# Mutational analysis of a nanobody against an ATP synthase delta/epsilon domain

The target is the ATP synthase F1 complex delta/epsilon subunit N-terminal domain-containing protein from the Parcubacteria group.

Target sequence: MSENNMHVSVYSLGKTLYEGTVASATLPAEDGVIGILPHHVPLMTALKSGQMAVHTETGEQTFSIAGGFAYTDGKYLVVLAD

Starting nanobody, numbered sequentially along the chain: QVQLVESGGGLVQAGGSLRLACIASGRTSSIAISAWFRQAPGKEREFVAAIGRSGGLRYYGESVKGRFTISRDNAKNTVYLQMNRLKPEDTAVYFCAATESHYTLLGTPRAWSFWGQGTQVTVSS

Structure prediction before any mutation:
Amino acid sequence: MSENNMHVSVYSLGKTLYEGTVASATLPAEDGVIGILPHHVPLMTALKSGQMAVHTETGEQTFSIAGGFAYTDGKYLVVLAD
Amino acid sequence: QVQLVESGGGLVQAGGSLRLACIASGRTSSIAISAWFRQAPGKEREFVAAIGRSGGLRYYGESVKGRFTISRDNAKNTVYLQMNRLKPEDTAVYFCAATESHYTLLGTPRAWSFWGQGTQVTVSS
């Protein structure tokens, strides 16, 4: 049981840009970069153009998004990128 | 209630290194994310780096990325900031911050619930 992880799915135009299990993520929200850890209350936020990052035990992966929306319930993080 | 105390500041020549420590006491098990901020005279507090309790989240401000390393020792309730290749523009009071929330706007000082009193870092040219 991996209680320090969450599952991330990033979709754009019907394609999966990323899917995996991560320890944390950063998202480019309108008011700045949000740092997200597992096991929190549900959050939904609009995203602006910028860099998204996920952190796994092997390191950091970054990818650009043009905006969109994110939903996370602390177990799953779903990003609907533009 | 959480209390944070910084140490390790001082005077150093440009190109040098310092390591700051932030020791937490009180309800330390409730801390989810810890950070360092800095404030130079006449400027607003600037985000430096953040780290999650499990060490999974590590995020750096652009001006320090590649030169500073944030780390933690959970057994000692201590968060460290290793500062290498210091520049005169790194001169500031460095503050430790923390939140019990599992998400936060990293660069927004008001998003952090607990703060230390700061430690002075001065980098001479």

Every structure and outcome described here comes from computational prediction, and none from an experiment.

1. Gly52Lys, in the nanobody's CDR2, is predicted to be strongly deleterious relative to the starting design, which remains the incumbent. Gly52 only grazes target Leu37, and with lysine in its place the nanobody cannot be positioned reliably on the target. The site probably has little room for a large side chain.

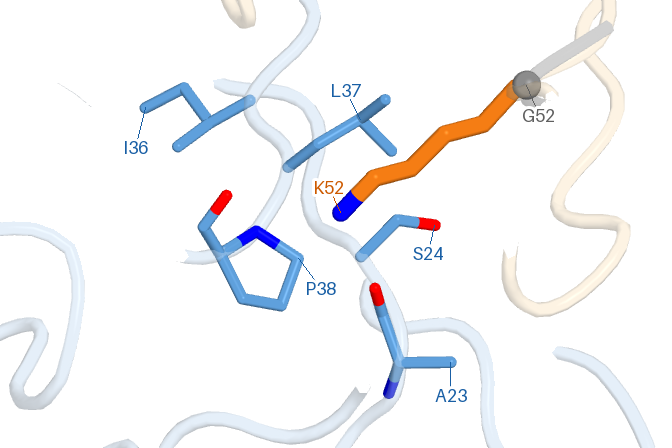
Gly52Lys laid onto the incumbent's pose near target Ser24, Ile36 and Leu37, with the old residue in gray, the new in orange and the target in blue. In every panel, a dashed line is a polar contact in that particular model; some don't hold up in repeat predictions, and the text doesn't count them.

2. Thr104Val, in CDR3, is predicted to be neutral, and threonine stays. Both residues form a backbone-to-backbone hydrogen bond with target Gly35. Valine has nearly the same branched shape as threonine but lacks its hydroxyl, which therefore appears dispensable.

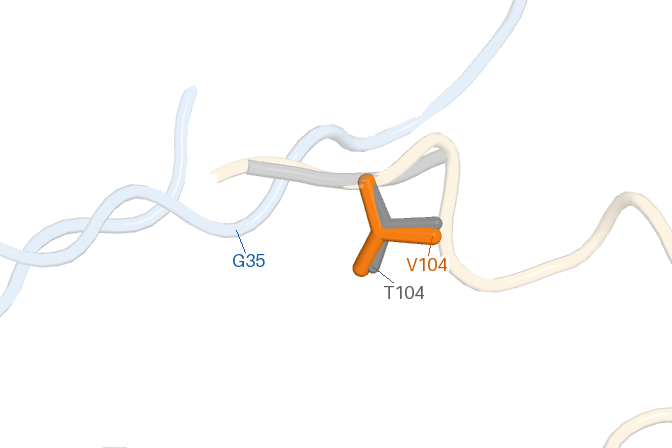
Thr104Val beside target Gly35.

3. A strongly deleterious effect is predicted for Leu106Asn, also in CDR3. In the incumbent, Leu106 rests against target Gly35 while its main chain hydrogen-bonds to that of target Val33. The mutant has no dependable binding geometry. Since asparagine is similar in size to leucine, the loss of hydrophobic surface is a likely cause.

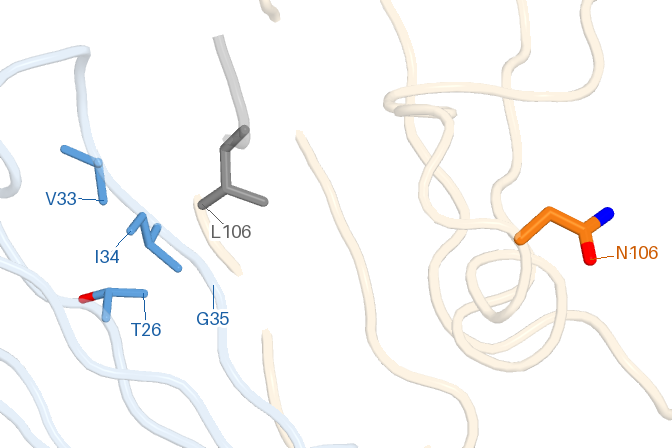
Leu106Asn superimposed on the incumbent's pose, with target Thr26, Val33, Ile34 and Gly35.

4. In CDR2, Leu57Phe is predicted to be neutral and is not adopted. Leucine contacts target Ser24 and Leu37 and makes a backbone hydrogen bond to Ser24. Phenylalanine loses that bond but extends the packing to target Thr26, Gly35 and His55, so the gain and the loss may cancel.

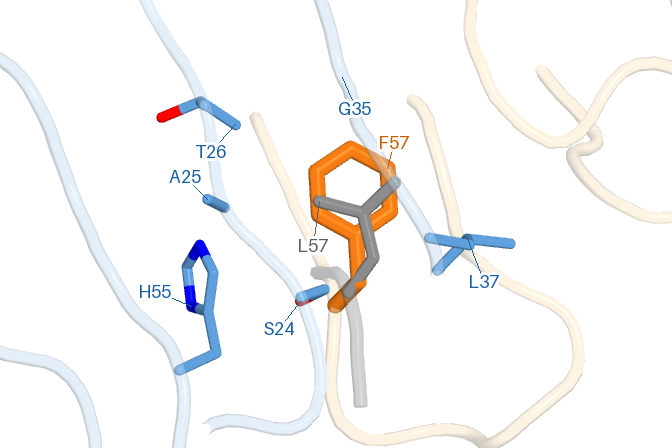
Leu57Phe among target Ser24, Thr26, Gly35, Leu37 and His55.

5. Leu105Phe is predicted to be beneficial, and this CDR3 mutant becomes the incumbent. Phenylalanine lies against target Asp31, Gly32 and Ile34, just as leucine does. No new partner accounts for the gain, but a broad, flat ring may cover this patch more fully, particularly where the target's glycine leaves the backbone exposed.

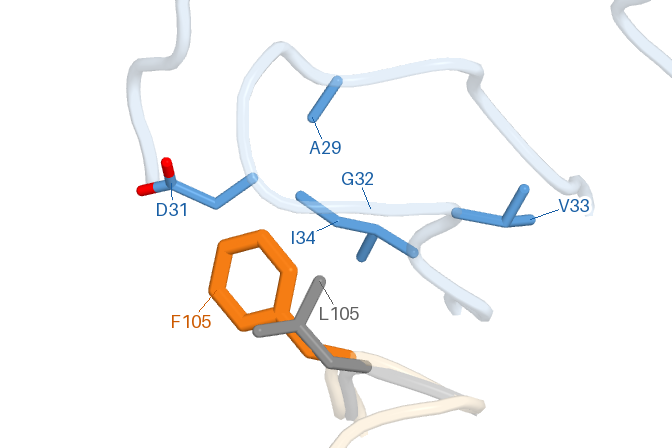
Leu105Phe with target Asp31, Gly32 and Ile34.

6. The prediction for Leu57Ile is strongly deleterious. The incumbent's leucine touches target Ser24, Gly35 and Leu37, whereas the isoleucine mutant yields no trustworthy complex. The two side chains are isomers, so shape is the likely difference: isoleucine branches at the beta carbon, where it may crowd the CDR2 backbone.

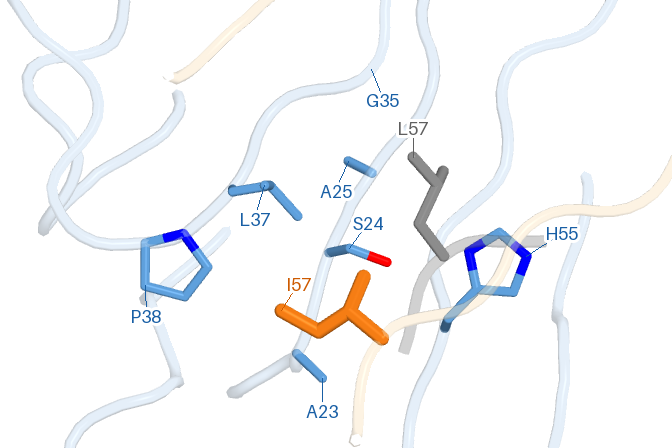
Leu57Ile near target Ser24, Gly35 and Leu37.

7. Leu106Gly is predicted to be strongly deleterious. It removes the side chain that covers target Gly35, and the nanobody's placement becomes uncertain. Glycine could in principle keep the main-chain bond to target Val33, which suggests that this bond needs support from side-chain packing or from a less flexible loop.

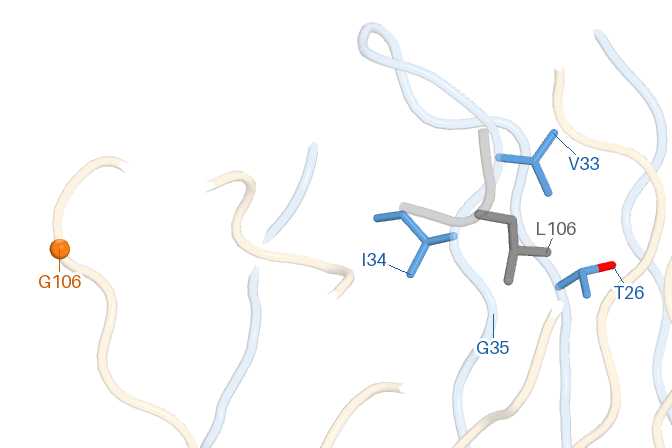
Leu106Gly overlaid on the incumbent's pose, beside target Thr26, Val33 and Gly35.

8. Leu57Thr is predicted to be highly deleterious. No reliable arrangement replaces the one in which leucine meets target Ser24, Gly35 and Leu37. Threonine is shorter and more polar than leucine, and it shares isoleucine's beta branch, adding weight to the inference that this shape fits the position poorly.

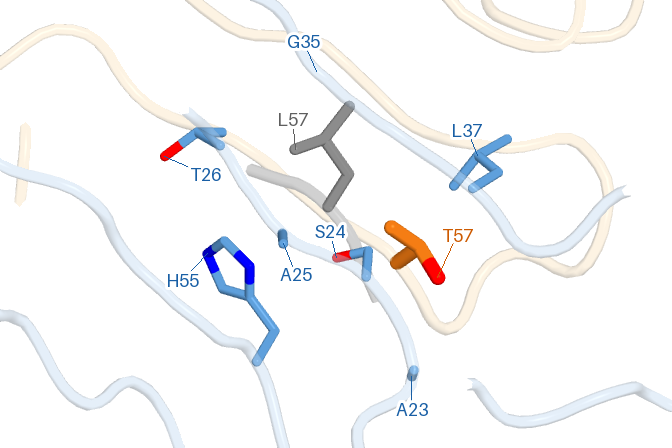
Leu57Thr with target Ser24, Thr26, Gly35 and Leu37.

9. The CDR1 mutation Ala32Asn is predicted to be neutral, leaving the incumbent unchanged. Either residue makes only marginal contact with target Leu37. Elsewhere, nanobody His102 loses its hydrogen bond to the backbone of target Pro38, and nanobody Tyr103 loses contact with target His40. Neither interaction seems essential in this setting.

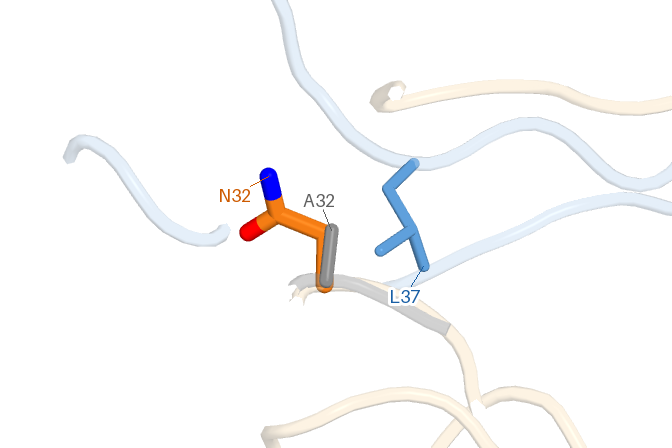
Ala32Asn next to target Leu37.

10. A beneficial effect is predicted for Leu106Tyr, which joins Phe105 in the incumbent. Tyrosine preserves the main-chain bond to target Val33 and the contact with Gly35, while adding packing against target Thr26, Val33 and Ile34 and a hydrogen bond to Thr26. A ring tipped with a hydroxyl plausibly suits this largely nonpolar strand surface and its threonine. The gain comes despite the loss of the backbone bond from nanobody Leu57 to target Ser24.

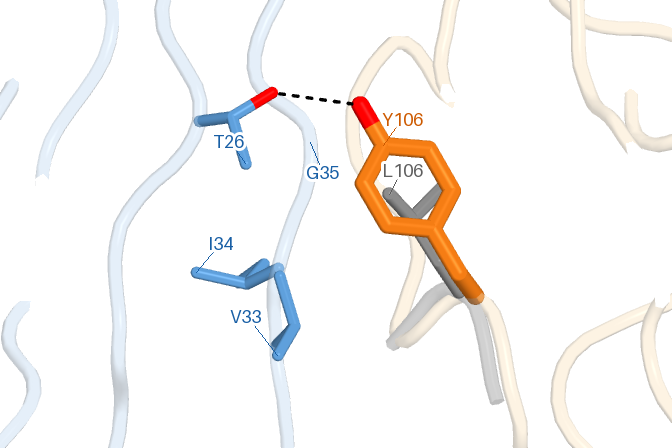
Leu106Tyr against target Thr26, Val33, Ile34 and Gly35.

11. Tyr59Gln, in CDR2, is predicted to be deleterious. The tyrosine lies on target Thr26 and Val33, but glutamine scarcely reaches Thr26 and no longer meets Val33. A flexible polar amide is probably a poor substitute for a ring against the methyl groups of these residues, and Tyr59 is retained.

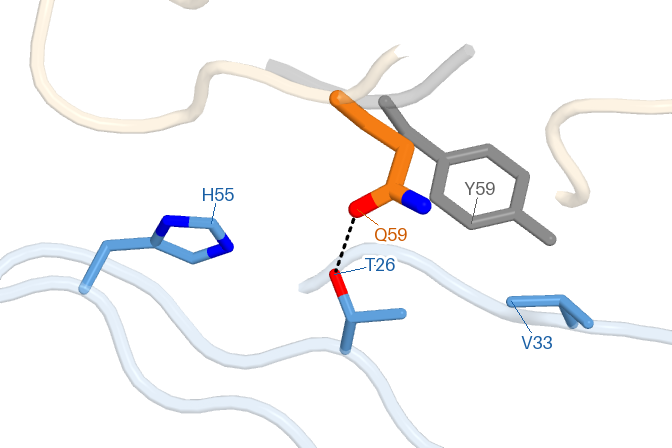
Tyr59Gln near target Thr26, Val33 and His55.

12. Leu57Asp is predicted to be strongly deleterious. Aspartate contacts target Ser24 and His55 but gives up leucine's packing with Gly35 and Leu37. Nanobody Gly56 also loses its backbone bond to target His55, and nanobody Tyr106 loses both its bond to target Thr26 and its contact with Ile34. A short, charged group beside a hydrophobic patch appears to disturb CDR2 and CDR3 together.

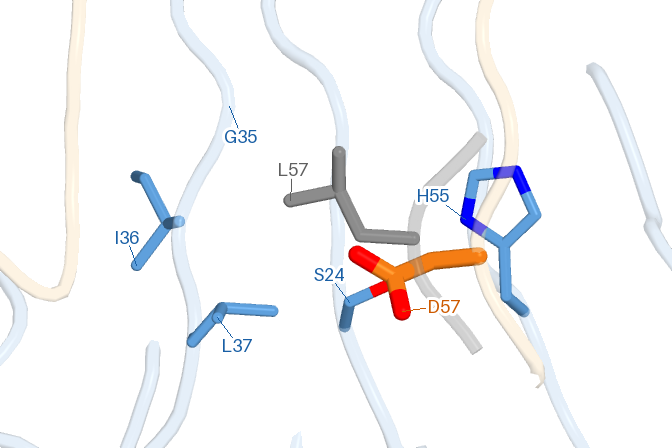
Leu57Asp among target Ser24, Gly35, Leu37 and His55.

13. For Phe105Glu, the predicted effect is severely deleterious. Of the ring's contacts with target Asp31, Gly32 and Ile34, glutamate keeps only the last, and nanobody Tyr103 parts from target Ile36. Repulsion between the new carboxylate and target Asp31 probably compounds the loss of nonpolar surface.

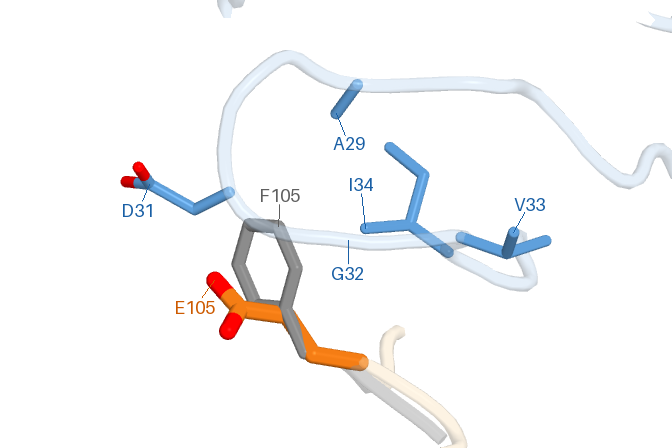
Phe105Glu beside target Asp31, Gly32 and Ile34.

14. Thr104Ala is predicted to be strongly deleterious. The main-chain bond to target Gly35 survives, so the residue's own contacts do not explain the result, although nanobody Tyr106 loses its hydrogen bond to target Thr26. Given that valine is tolerated in step 2, a beta-branched side chain may hold this stretch of CDR3 in an extended shape that positions its neighbours.

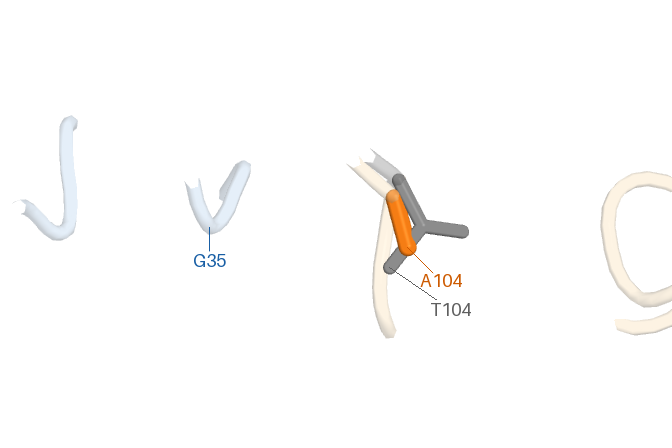
Thr104Ala with target Gly35.

15. Gly52Ile is predicted to be highly deleterious. The incumbent's glycine has no persistent contact with the target, while isoleucine reaches target Leu37. However, nanobody Leu57 exchanges target Gly35 and Leu37 for His55, and nanobody Tyr106 loses target Ile34. The added bulk seems to displace better packing, consistent with the lysine result in step 1.

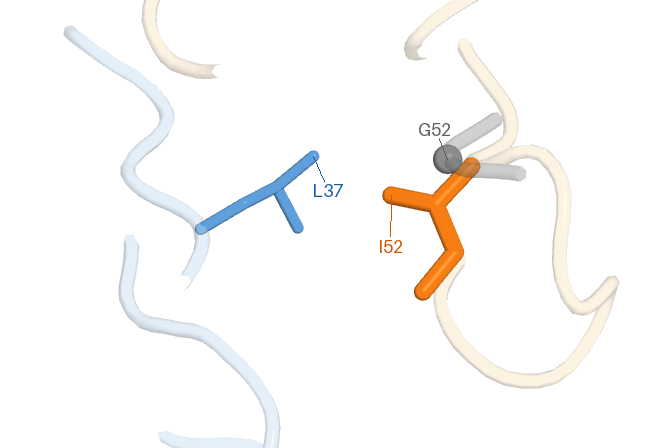
Gly52Ile next to target Leu37.

16. The prediction for Tyr59Phe is neutral, and the incumbent keeps tyrosine. Phenylalanine maintains the contacts with target Thr26 and Val33. Read alongside the glutamine mutation in step 11, this suggests that the ring does the useful work and the hydroxyl adds little.

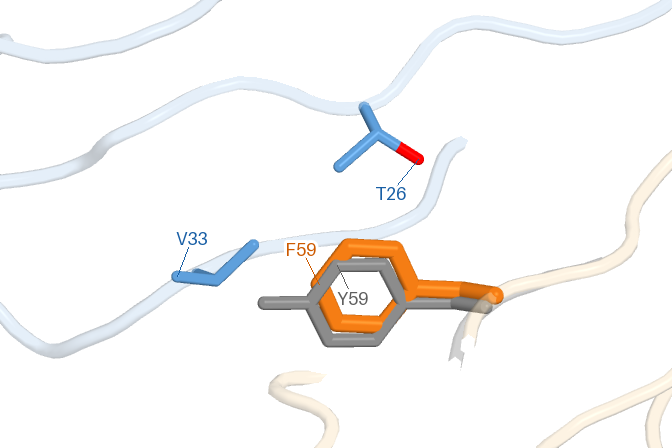
Tyr59Phe against target Thr26 and Val33.

17. Tyr106Arg is predicted to be strongly deleterious. Tyrosine spans target Thr26, Val33, Ile34 and Gly35, whereas the arginine mutant cannot be placed with any certainty. Arginine is large and can donate hydrogen bonds, but its flexible, charged side chain probably cannot replace the nonpolar surface that tyrosine or leucine offers.

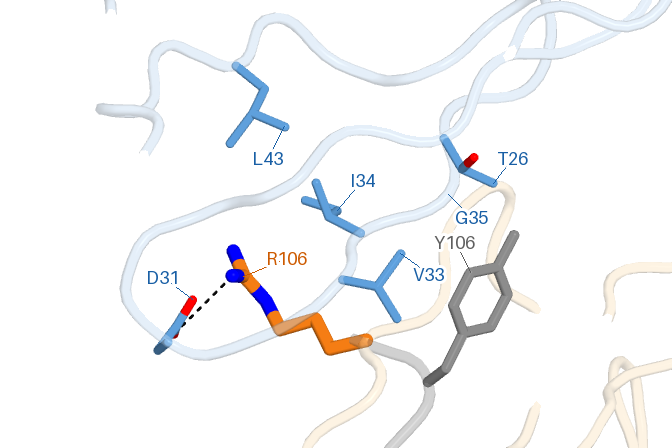
Tyr106Arg near target Thr26, Asp31, Val33, Ile34 and Gly35.

18. A severely deleterious effect is predicted for Leu57Tyr. Leucine's fit against target Ser24, Gly35 and Leu37 gives way to a poorly defined complex. The contrast with phenylalanine in step 4 suggests that the extra hydroxyl is hard to accommodate. That earlier step lacks Phe105 and Tyr106, however, so the changed background may also matter.

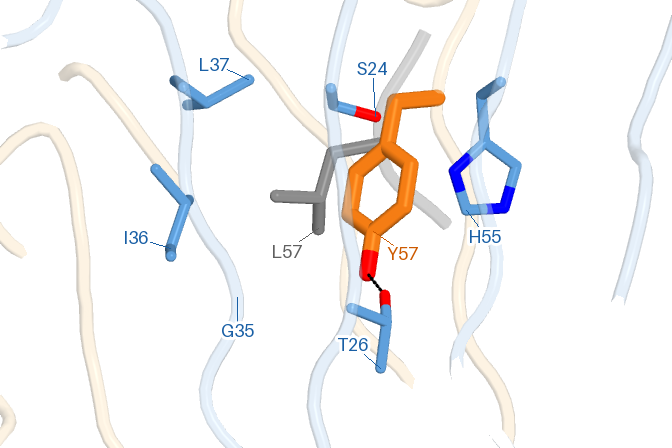
Leu57Tyr among target Ser24, Thr26, Gly35, Leu37 and His55.

19. Arg53Trp, in CDR2, is predicted to be beneficial and is carried into the incumbent. Neither arginine nor tryptophan makes sustained contact with the target, but nanobody Gly55 gains a backbone hydrogen bond to target Ser24. The effect is presumably indirect, perhaps through a change in the loop's preferred conformation.

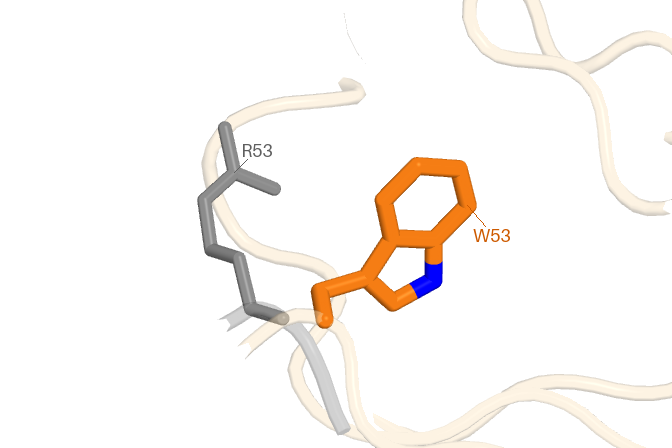
Arg53Trp, with no target residue near enough to be drawn.

The best design carries Arg53Trp, Leu105Phe and Leu106Tyr. It is predicted to be far better than the starting nanobody, and its interface is modelled with confidence.

Final sequence: QVQLVESGGGLVQAGGSLRLACIASGRTSSIAISAWFRQAPGKEREFVAAIGWSGGLRYYGESVKGRFTISRDNAKNTVYLQMNRLKPEDTAVYFCAATESHYTFYGTPRAWSFWGQGTQVTVSS

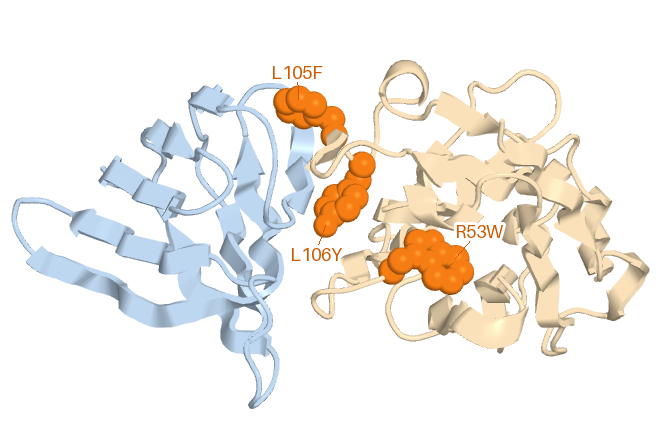
The final complex, with the target in pale blue, the nanobody in pale orange and its Trp53, Phe105 and Tyr106 side chains as orange spheres.

The predictions favor a binder whose CDR3 pairs with an exposed target strand, with the main chains of nanobody His102, Thr104 and Tyr106 bonded to those of target Leu37, Gly35 and Val33, respectively. Aromatic side chains are preferred alongside this pairing: phenylalanine at 105, over target Asp31, Gly32 and Ile34, and tyrosine at 106, reaching target Thr26. Position 104 appears to need a beta-branched residue, either threonine or valine. Nanobody Ile33 and His102 also rest on target Leu37, and nanobody Tyr103 on target Ile34, Ile36, His40 and Leu43, but alternatives at these positions are untested.

In CDR2, the predictions favor leucine at 57 against target Ser24, Gly35 and Leu37, with phenylalanine tolerated in the starting background. They also favor an aromatic ring at 59 over target Thr26 and Val33, glycine at 52, and tryptophan over arginine at 53, away from direct contact.

The changes they disfavor are bulk at 52; beta-branched, acidic or tyrosine side chains at 57; glutamine at 59; alanine at 104; a negative charge at 105; and glycine, asparagine or arginine at 106. As modelled, this target is best served by backbone pairing flanked by closely fitting, uncharged and mostly aromatic side chains.